The binder covered a patch of the target, calpastatin, where several short stretches of helix and loop came together, mixing aromatic and aliphatic side chains with polar and charged ones.

Target sequence: MKSHNLERYISAQKSVYQTALGELKSGKKQSHWMWYIFPQIQGLGYTEISKRYAIEDLEEAAEYLQHRMLGPRLILLSHVLLSLETNDAHKIFGSPDDLKLKSCMTLFSHVPGADPVFELVLKKFFNGLKDHITLKILNLQNQN

Starting minibinder, 67 residues: SEREKRIEILIDQLDWQLARIIFYYNLIKSGKLSDSERKESEELFNYYVKEFRKAYSALVKELKKLQ

Folding the sequences together gives this model.
């Protein structure tokens, strides 16, 4: 059984979480924190930072949500997004971070027993559509 | 600087698009897709190639301004 190192998210979020929360409440991402706050499935980038902060598989995503700090933070930030008047993720995040949000919400919505907030974010900003690549990666992982 | 921030954003965009280009290329070449799935994947492949070219052109312009 492979060990998942969630400490990398705790360490990164120590300096950026409050900034990310404040920017999202204001309706506009203005600084660089996407990988640490809305992580995506492994395989969606080739930079060292995108690989370091990628979620390896659905098991790690489940552990992330069960983590007493990381899970509640992701759920809270998702509710902040639902509270905003705009339905346009691009206005909040710009490109490609708007699509990174879609990938993140798709991944975590597939964790068994996941909070419904992730699908509500997909409904609000993406017409309920999921990130096709994230689903394909998860399906390929499940075949072996 | 503001230029360095713009360059970093463009590199992030290029990374995002390239990962998708490679993913759809491998998926198309796998031989495991139906005709409709292959057509959809080819359209997405072409879309991300187009977006990659836009970001690349913008990056080259920003890099020339550093000279």
């Amino acid at each position: 059984m492979k060990s998942h190192n969630l400490e990398r998210y705790i360490s990164a979020q120590k300096s950026v979480y409050q900034t990310a929360l404040g920017e999202l409440k204001s309706g506009k991402k203005q600084s660089h924190w996407m990988w640490y706050i809305f992580p995506q499935i492994q395989g969606l980038g080739y930079t060292e930072i995108s690989k370091r902060y990628a979620i390896e598989d659905l098991e790690e995503a489940a552990e992330y949500l069960q983590h007493r700090m990381l899970g509640p933070r992701l759920i809270l930030l998702s509710h902040v997004l639902l509270s905003l008047e705009t339905n346009d993720a691009h206005k909040i995040f710009g490109s490609p971070d708007d699509l990174k949000l879609k990938s993140c919400m798709t991944l975590f919505s597939h964790v068994p027993g996941a909070d419904p907030v992730f699908e509500l974010v997909l409904k609000k900003f993406f017409n309920g559509l999921k990130d096709h690549i994230t689903l394909k990666i998860l399906n390929l992982q499940n075949q072996n | 600087s503001e230029r360095e921030k713009r360059i970093e954003i463009l590199i992030d965009q290029l990374d995002w698009q390239l990962a998708r280009i490679i993913f759809y290329y491998n998926l198309i070449k796998s031989g495991k897709l139906s005709d409709s799935e292959r057509k959809e994947s080819e359209e997405l492949f072409n879309y991300y190639v187009k977006e990659f070219r836009k970001a690349y052109s913008a990056l080259v312009k920003e890099l020339k301004k550093l000279q």

The binder's first helix ran from target Trp35 and Lys100, between the Leu44 to Thr47 loop and the Ser95 to Leu99 segment, out to Ile133 and Lys136. All structures and effects on binding here were computed from a model of the interface, not measured. Each trial was compared with the parent sequence, meaning the best design up to that point.

Trial 1 changed binder Arg20 to Gln, and the design ranked higher. The arginine had formed a salt bridge with target Asp131 and leaned on Ile133, and glutamine kept only the Ile133 contact. Further along the helix, binder Asp12, Asp15 and Trp16 gained interactions with target Pro96, Thr47 and Leu44 respectively, so the shorter, neutral side chain may have let the helix settle better. Gln20 was carried forward.

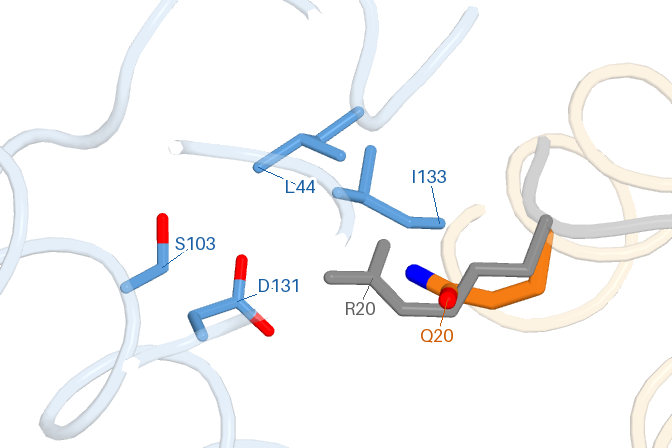
Binder Arg20 to Gln near target Asp131 and Ile133, with the old side chain gray, the new one orange and target residues blue. Each close-up shows one of several predicted models, with close polar atoms joined by dashes; the text counts only contacts that most of the models share.

Trial 2, Gln20 to Leu, ranked far lower. Glutamine had rested against target Ile133, but with leucine the binder could not be placed reliably, leaving no contacts to explain the drop. The position may need some polarity despite its hydrophobic neighbor.

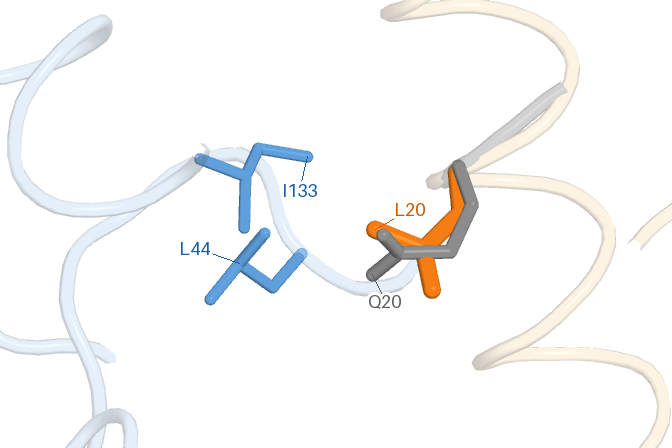
Binder Gln20 to Leu beside target Leu44 and Ile133.

In trial 3, Asp12 to Phe together with Ile22 to Leu was predicted to be very harmful. In the parent sequence, Asp12 had paired with target Lys100 and Ile22 had lain against target Tyr46, whereas the variant had no trustworthy bound arrangement. Trading a salt bridge for a bulky ring was a plausible cause, though the two replacements were not separated.

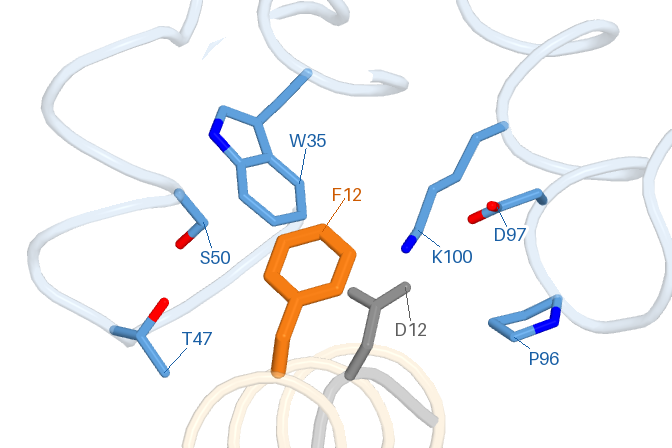
Binder Asp12 to Phe among target Trp35, Thr47, Asp97 and Lys100.

Ala19 to Val, in trial 4, was predicted to be helpful. Both side chains touched target Leu44 and Tyr46, and valine's extra methyl groups probably filled that hydrophobic spot more fully. Binder Ile9 also reached target His32, while binder Asp12 gained hydrogen bonds to target Trp35 and Thr47 and moved clear of the like-charged Asp97. Binder Asp15 gave up a hydrogen bond to Thr47. Val19 joined the parent sequence.

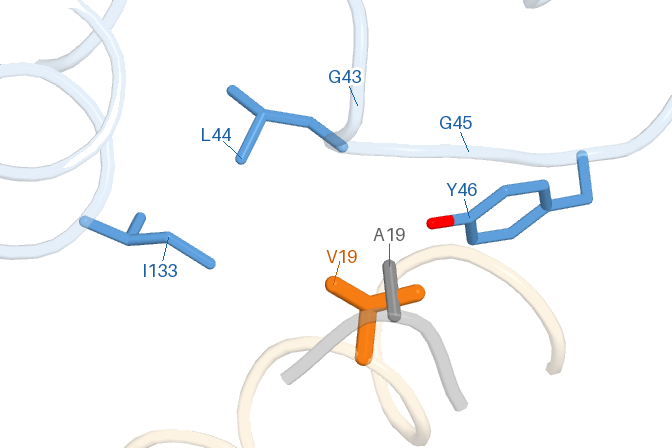
Binder Ala19 to Val next to target Leu44 and Tyr46.

Trial 5 combined Gln17 to Ile with Leu18 to Asp, and the pair ranked higher. Glutamine had only grazed target Ser95 and Pro96, whereas isoleucine sat against the proline ring. Position 18 had no consistent partner before or after. Binder Trp16 also gained contact with target Leu99 and a hydrogen bond to Gln40. Better nonpolar packing was a reasonable explanation, but neither replacement was tried alone. Both were kept.

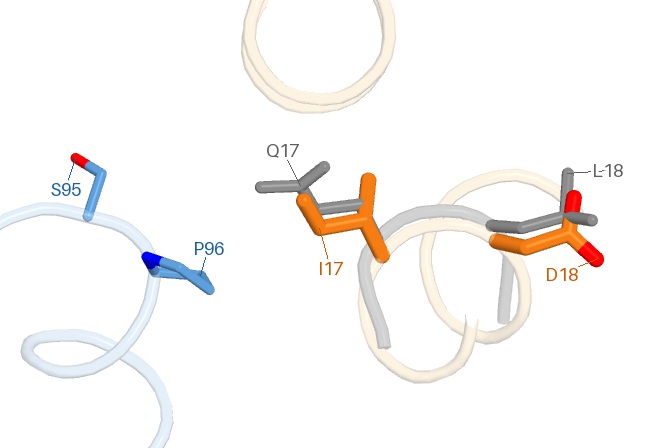
Binder Gln17 to Ile and Leu18 to Asp, with target Ser95 and Pro96.

With Ile11 to Lys, trial 6 ranked lower. Either residue merely brushed target Thr47, so the contacts did not account for the result, and Ile11 stayed.

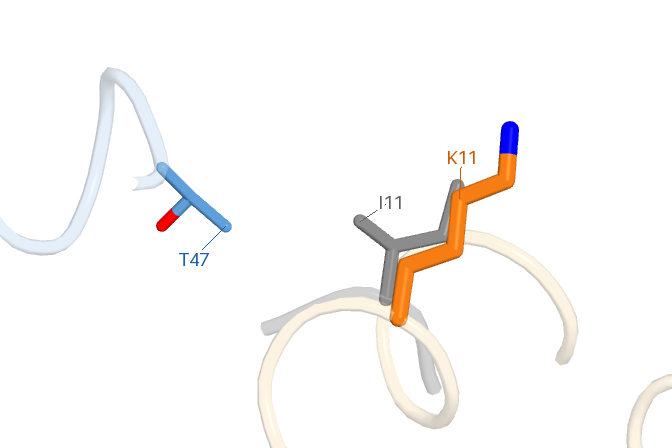
Binder Ile11 to Lys near target Thr47.

Trial 7, Asp15 to Ser, was predicted to be harmless but brought no gain. Aspartate had covered target Gly45 through Thr47 and hydrogen-bonded to the backbone of Tyr46 and Thr47. Serine held on to Tyr46 alone, including the backbone bond. Binder Asp18 now touched and hydrogen-bonded to that tyrosine too, perhaps making up the difference. The parent sequence was unchanged.

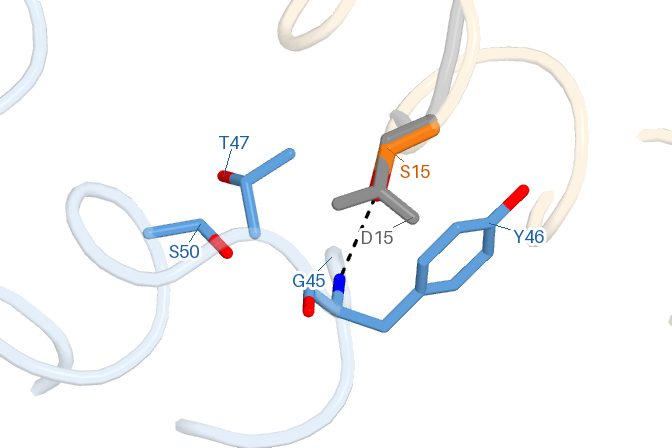
Binder Asp15 to Ser against target Gly45, Tyr46 and Thr47.

Trial 8 made two binder replacements, Phe23 to Tyr and Tyr47 to Arg, and ranked higher. Tyr23 preserved the ring's contacts with target His132, Ile133 and Lys136 and added a hydrogen bond to His132. On the second helix, Arg47 kept the old hydrogen bond to target Ser95 and the contact with Leu99, while adding a salt bridge to Asp98. Either new polar interaction could have contributed, and both replacements went forward.

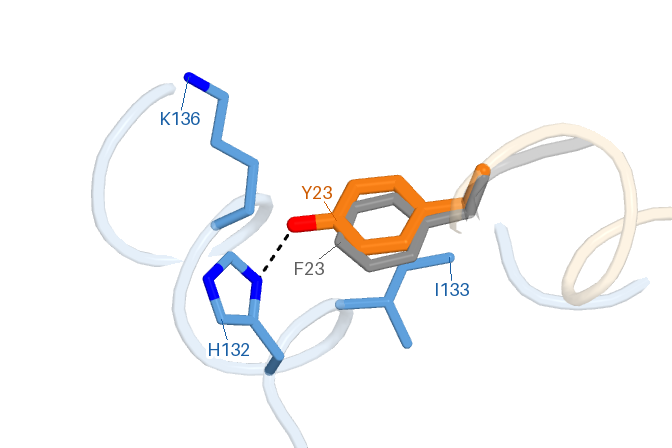
Binder Phe23 to Tyr alongside target His132, Ile133 and Lys136.

Asp15 to Ser with Glu40 to Ala, in trial 9, ranked about level with the parent sequence. Serine again gave up target Gly45 and Thr47 as binder Asp18 engaged target Tyr46. Glu40, on the second helix, had scarcely reached target Leu129, and alanine had no lasting contact, so there was probably little to lose. Neither replacement was adopted from this trial.

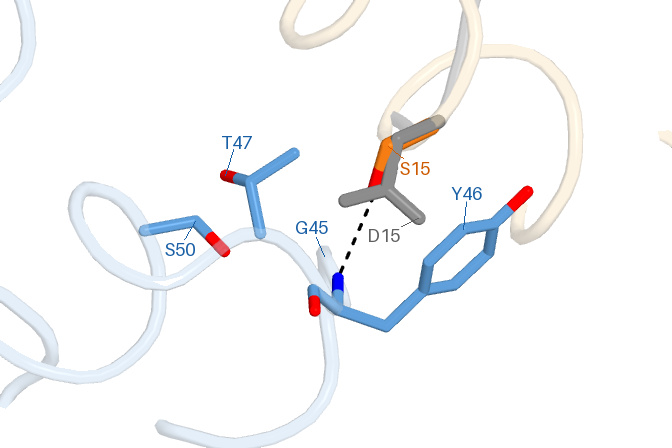
Binder Asp15 to Ser, with target Gly45, Tyr46, Thr47 and Ser50.

Trial 10 paired Asp15 to Ser with Ile17 to Trp, a combination predicted to be helpful. Isoleucine had touched only target Pro96, while the broad indole spread across Ser95, Pro96 and Leu99. Ser15 and Asp18 shared target Tyr46 as before. Binder Trp16 lost its hydrogen bond to target Gln40, and binder Tyr24 and Leu27 came away from target His132. Because serine had made no difference by itself in an earlier background, tryptophan was the likelier source of the gain. Both entered the parent sequence.

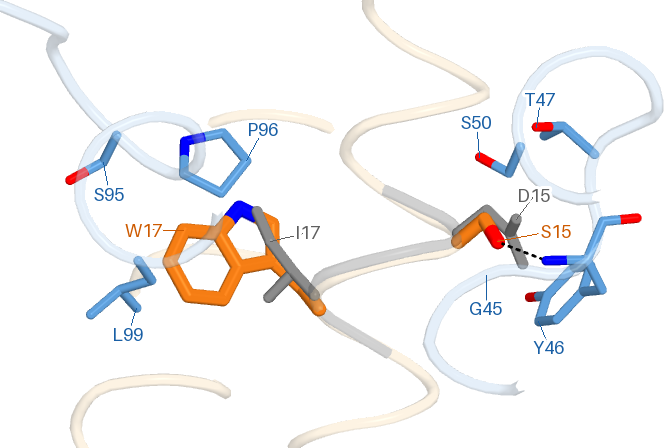
Binder Asp15 to Ser and Ile17 to Trp, with target Tyr46, Thr47, Ser95, Pro96 and Leu99.

In trial 11, Ile11 to Met plus Asp12 to Arg ranked far lower. Position 11 remained at the fringe of target Thr47. Asp12 had hydrogen-bonded to target Trp35 and Thr47 and paired with Lys100, and arginine lost all of those bonds, lying against Thr47 and Ile49 instead. Reversing the charge near a lysine probably did most of the damage, although a share for methionine could not be excluded.

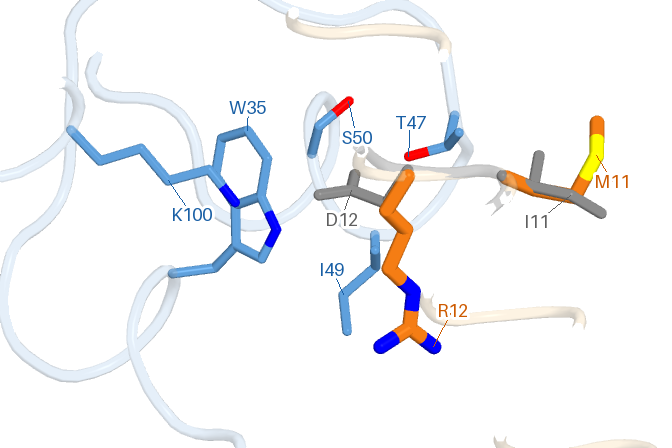
Binder Asp12 to Arg and Ile11 to Met near target Trp35, Thr47, Ile49 and Lys100.

Val19 to Tyr was predicted to be harmful in trial 12. The ring still touched target Leu44, but it lost Tyr46 and reached toward Gly43 and Ile133. Taken with the earlier alanine, this suggested a site of limited size, underfilled by a methyl group and too tight for tyrosine.

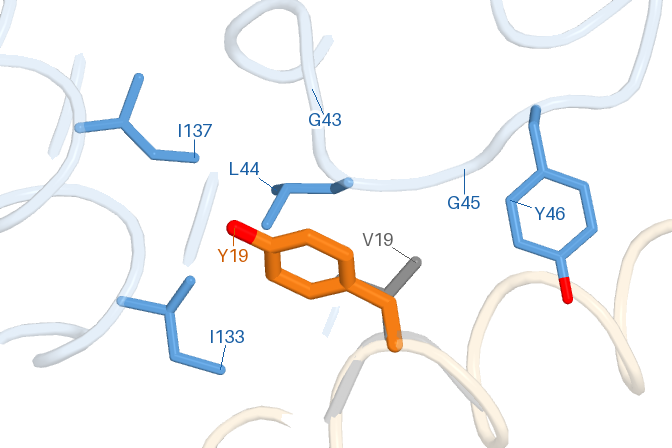
Binder Val19 to Tyr among target Gly43, Leu44, Tyr46 and Ile133.

Trial 13 changed Trp16 to Phe and ranked about the same. The smaller ring met the same target residues, Leu44, Pro96, Leu99 and Lys100, so a single aromatic ring appeared sufficient in this central position. The parent sequence retained Trp16.

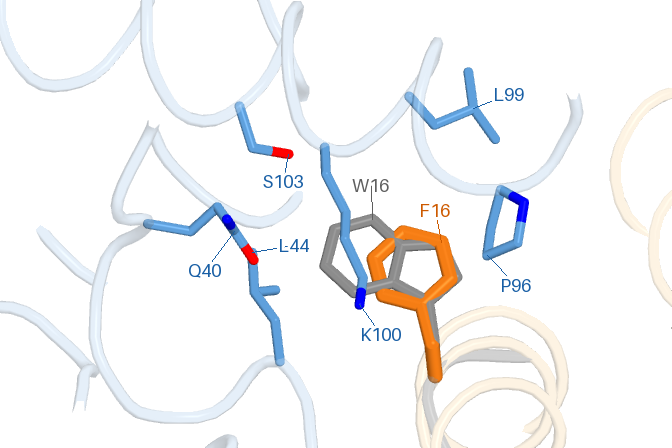
Binder Trp16 to Phe surrounded by target Leu44, Pro96, Leu99 and Lys100.

Trp17 to Arg, in trial 14, ranked lower. Arginine hydrogen-bonded to target Ser95 and stayed on Pro96, but no longer covered Leu99. Binder Arg47 picked up Leu99 and a salt bridge to target Asp98, and binder Leu27 returned to target His132. These additions apparently did not repay the loss of the indole's flat surface.

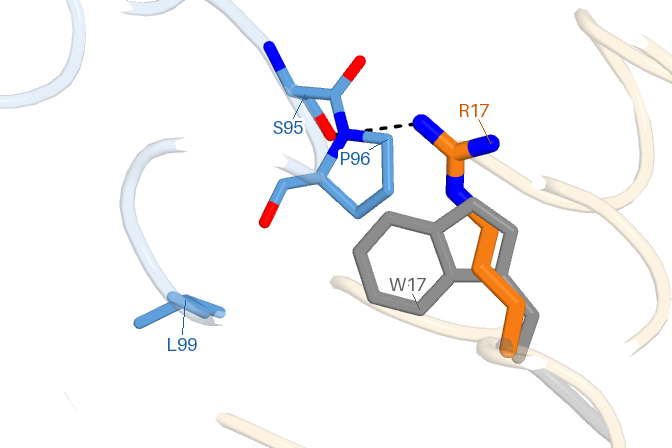
Binder Trp17 to Arg over target Ser95, Pro96 and Leu99.

Trial 15 joined Ile11 to Ser with Gln20 to Phe, and was predicted to be harmful. Serine, like isoleucine, hardly met target Thr47. Phenylalanine made fuller contact with target Ile133, which glutamine by then only skimmed. The result echoed the earlier leucine at position 20, but position 11 had also been sensitive to replacement, so the cause remained unassigned.

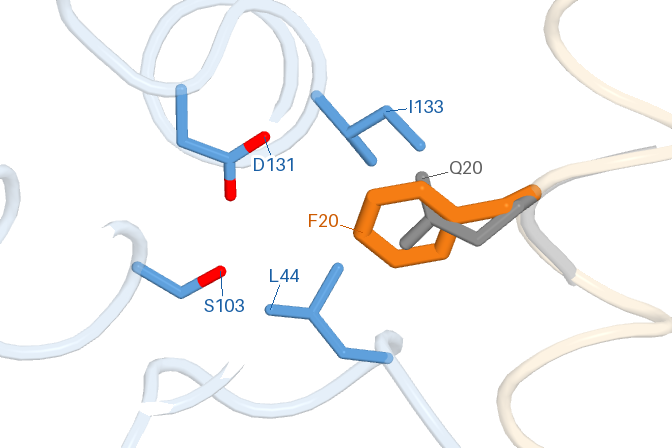
Binder Gln20 to Phe near target Leu44, Ser103, Asp131 and Ile133.

Trial 16, Trp17 to Phe, ranked below the parent sequence. Phenylalanine reached target Pro96 but neither Ser95 nor Leu99, while binder Leu27 and Arg47 regained target His132 and Asp98 respectively. Unlike position 16, this site seemed to need the full span of tryptophan.

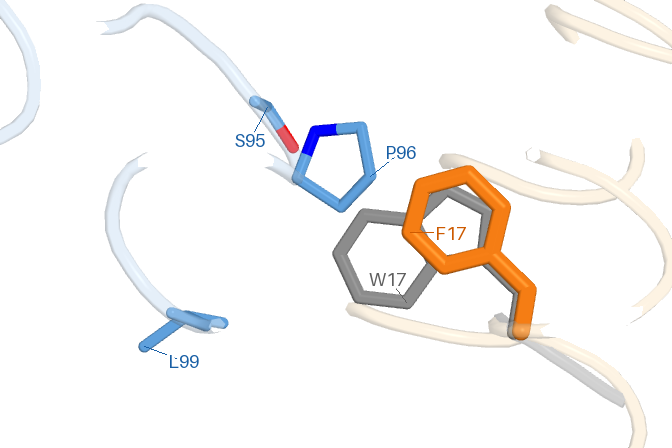
Binder Trp17 to Phe beside target Ser95, Pro96 and Leu99.

The best design was therefore the one from trial 10, which ranked far higher than the start and had a confidently predicted interface. It carried Ser15, Trp17, Asp18, Val19, Gln20, Tyr23 and Arg47.

Final sequence: SEREKRIEILIDQLSWWDVQIIYYYNLIKSGKLSDSERKESEELFNRYVKEFRKAYSALVKELKKLQ

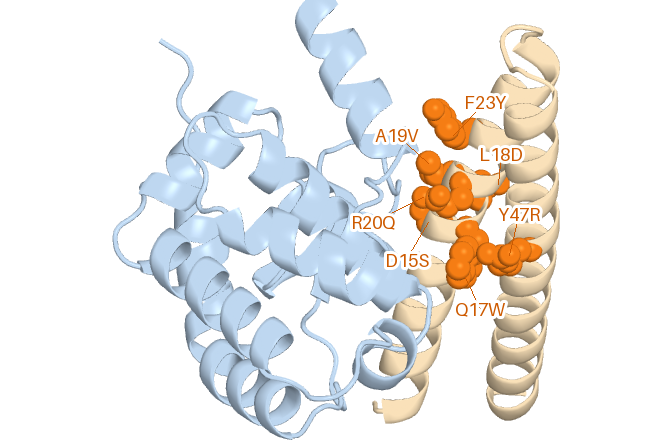
The whole final complex, with the target pale blue, the binder pale orange and side chains that differ from the start as orange spheres.

Against this target, the predictions favored a first helix with a hydrophobic middle and polar anchors on either side. The middle consisted of an aromatic ring at binder position 16 (Trp or Phe), tryptophan at 17 across target Ser95, Pro96 and Leu99, and a compact valine at 19 against target Leu44 and Tyr46. On one side, binder Asp12 tied together target Trp35, Thr47 and Lys100. On the other, binder Tyr23 hydrogen-bonded to target His132, though it was tested only alongside Arg47. Target Tyr46 was served about equally by Asp15 or by Ser15 with Asp18, and binder position 20 did best with neutral, polar glutamine. The predictions disfavored tyrosine at 19, phenylalanine or arginine at 17, leucine or arginine at 20, and lysine at 11. On the evidence of paired replacements only, they also argued against phenylalanine at 20 and a bulky or positive residue in place of Asp12.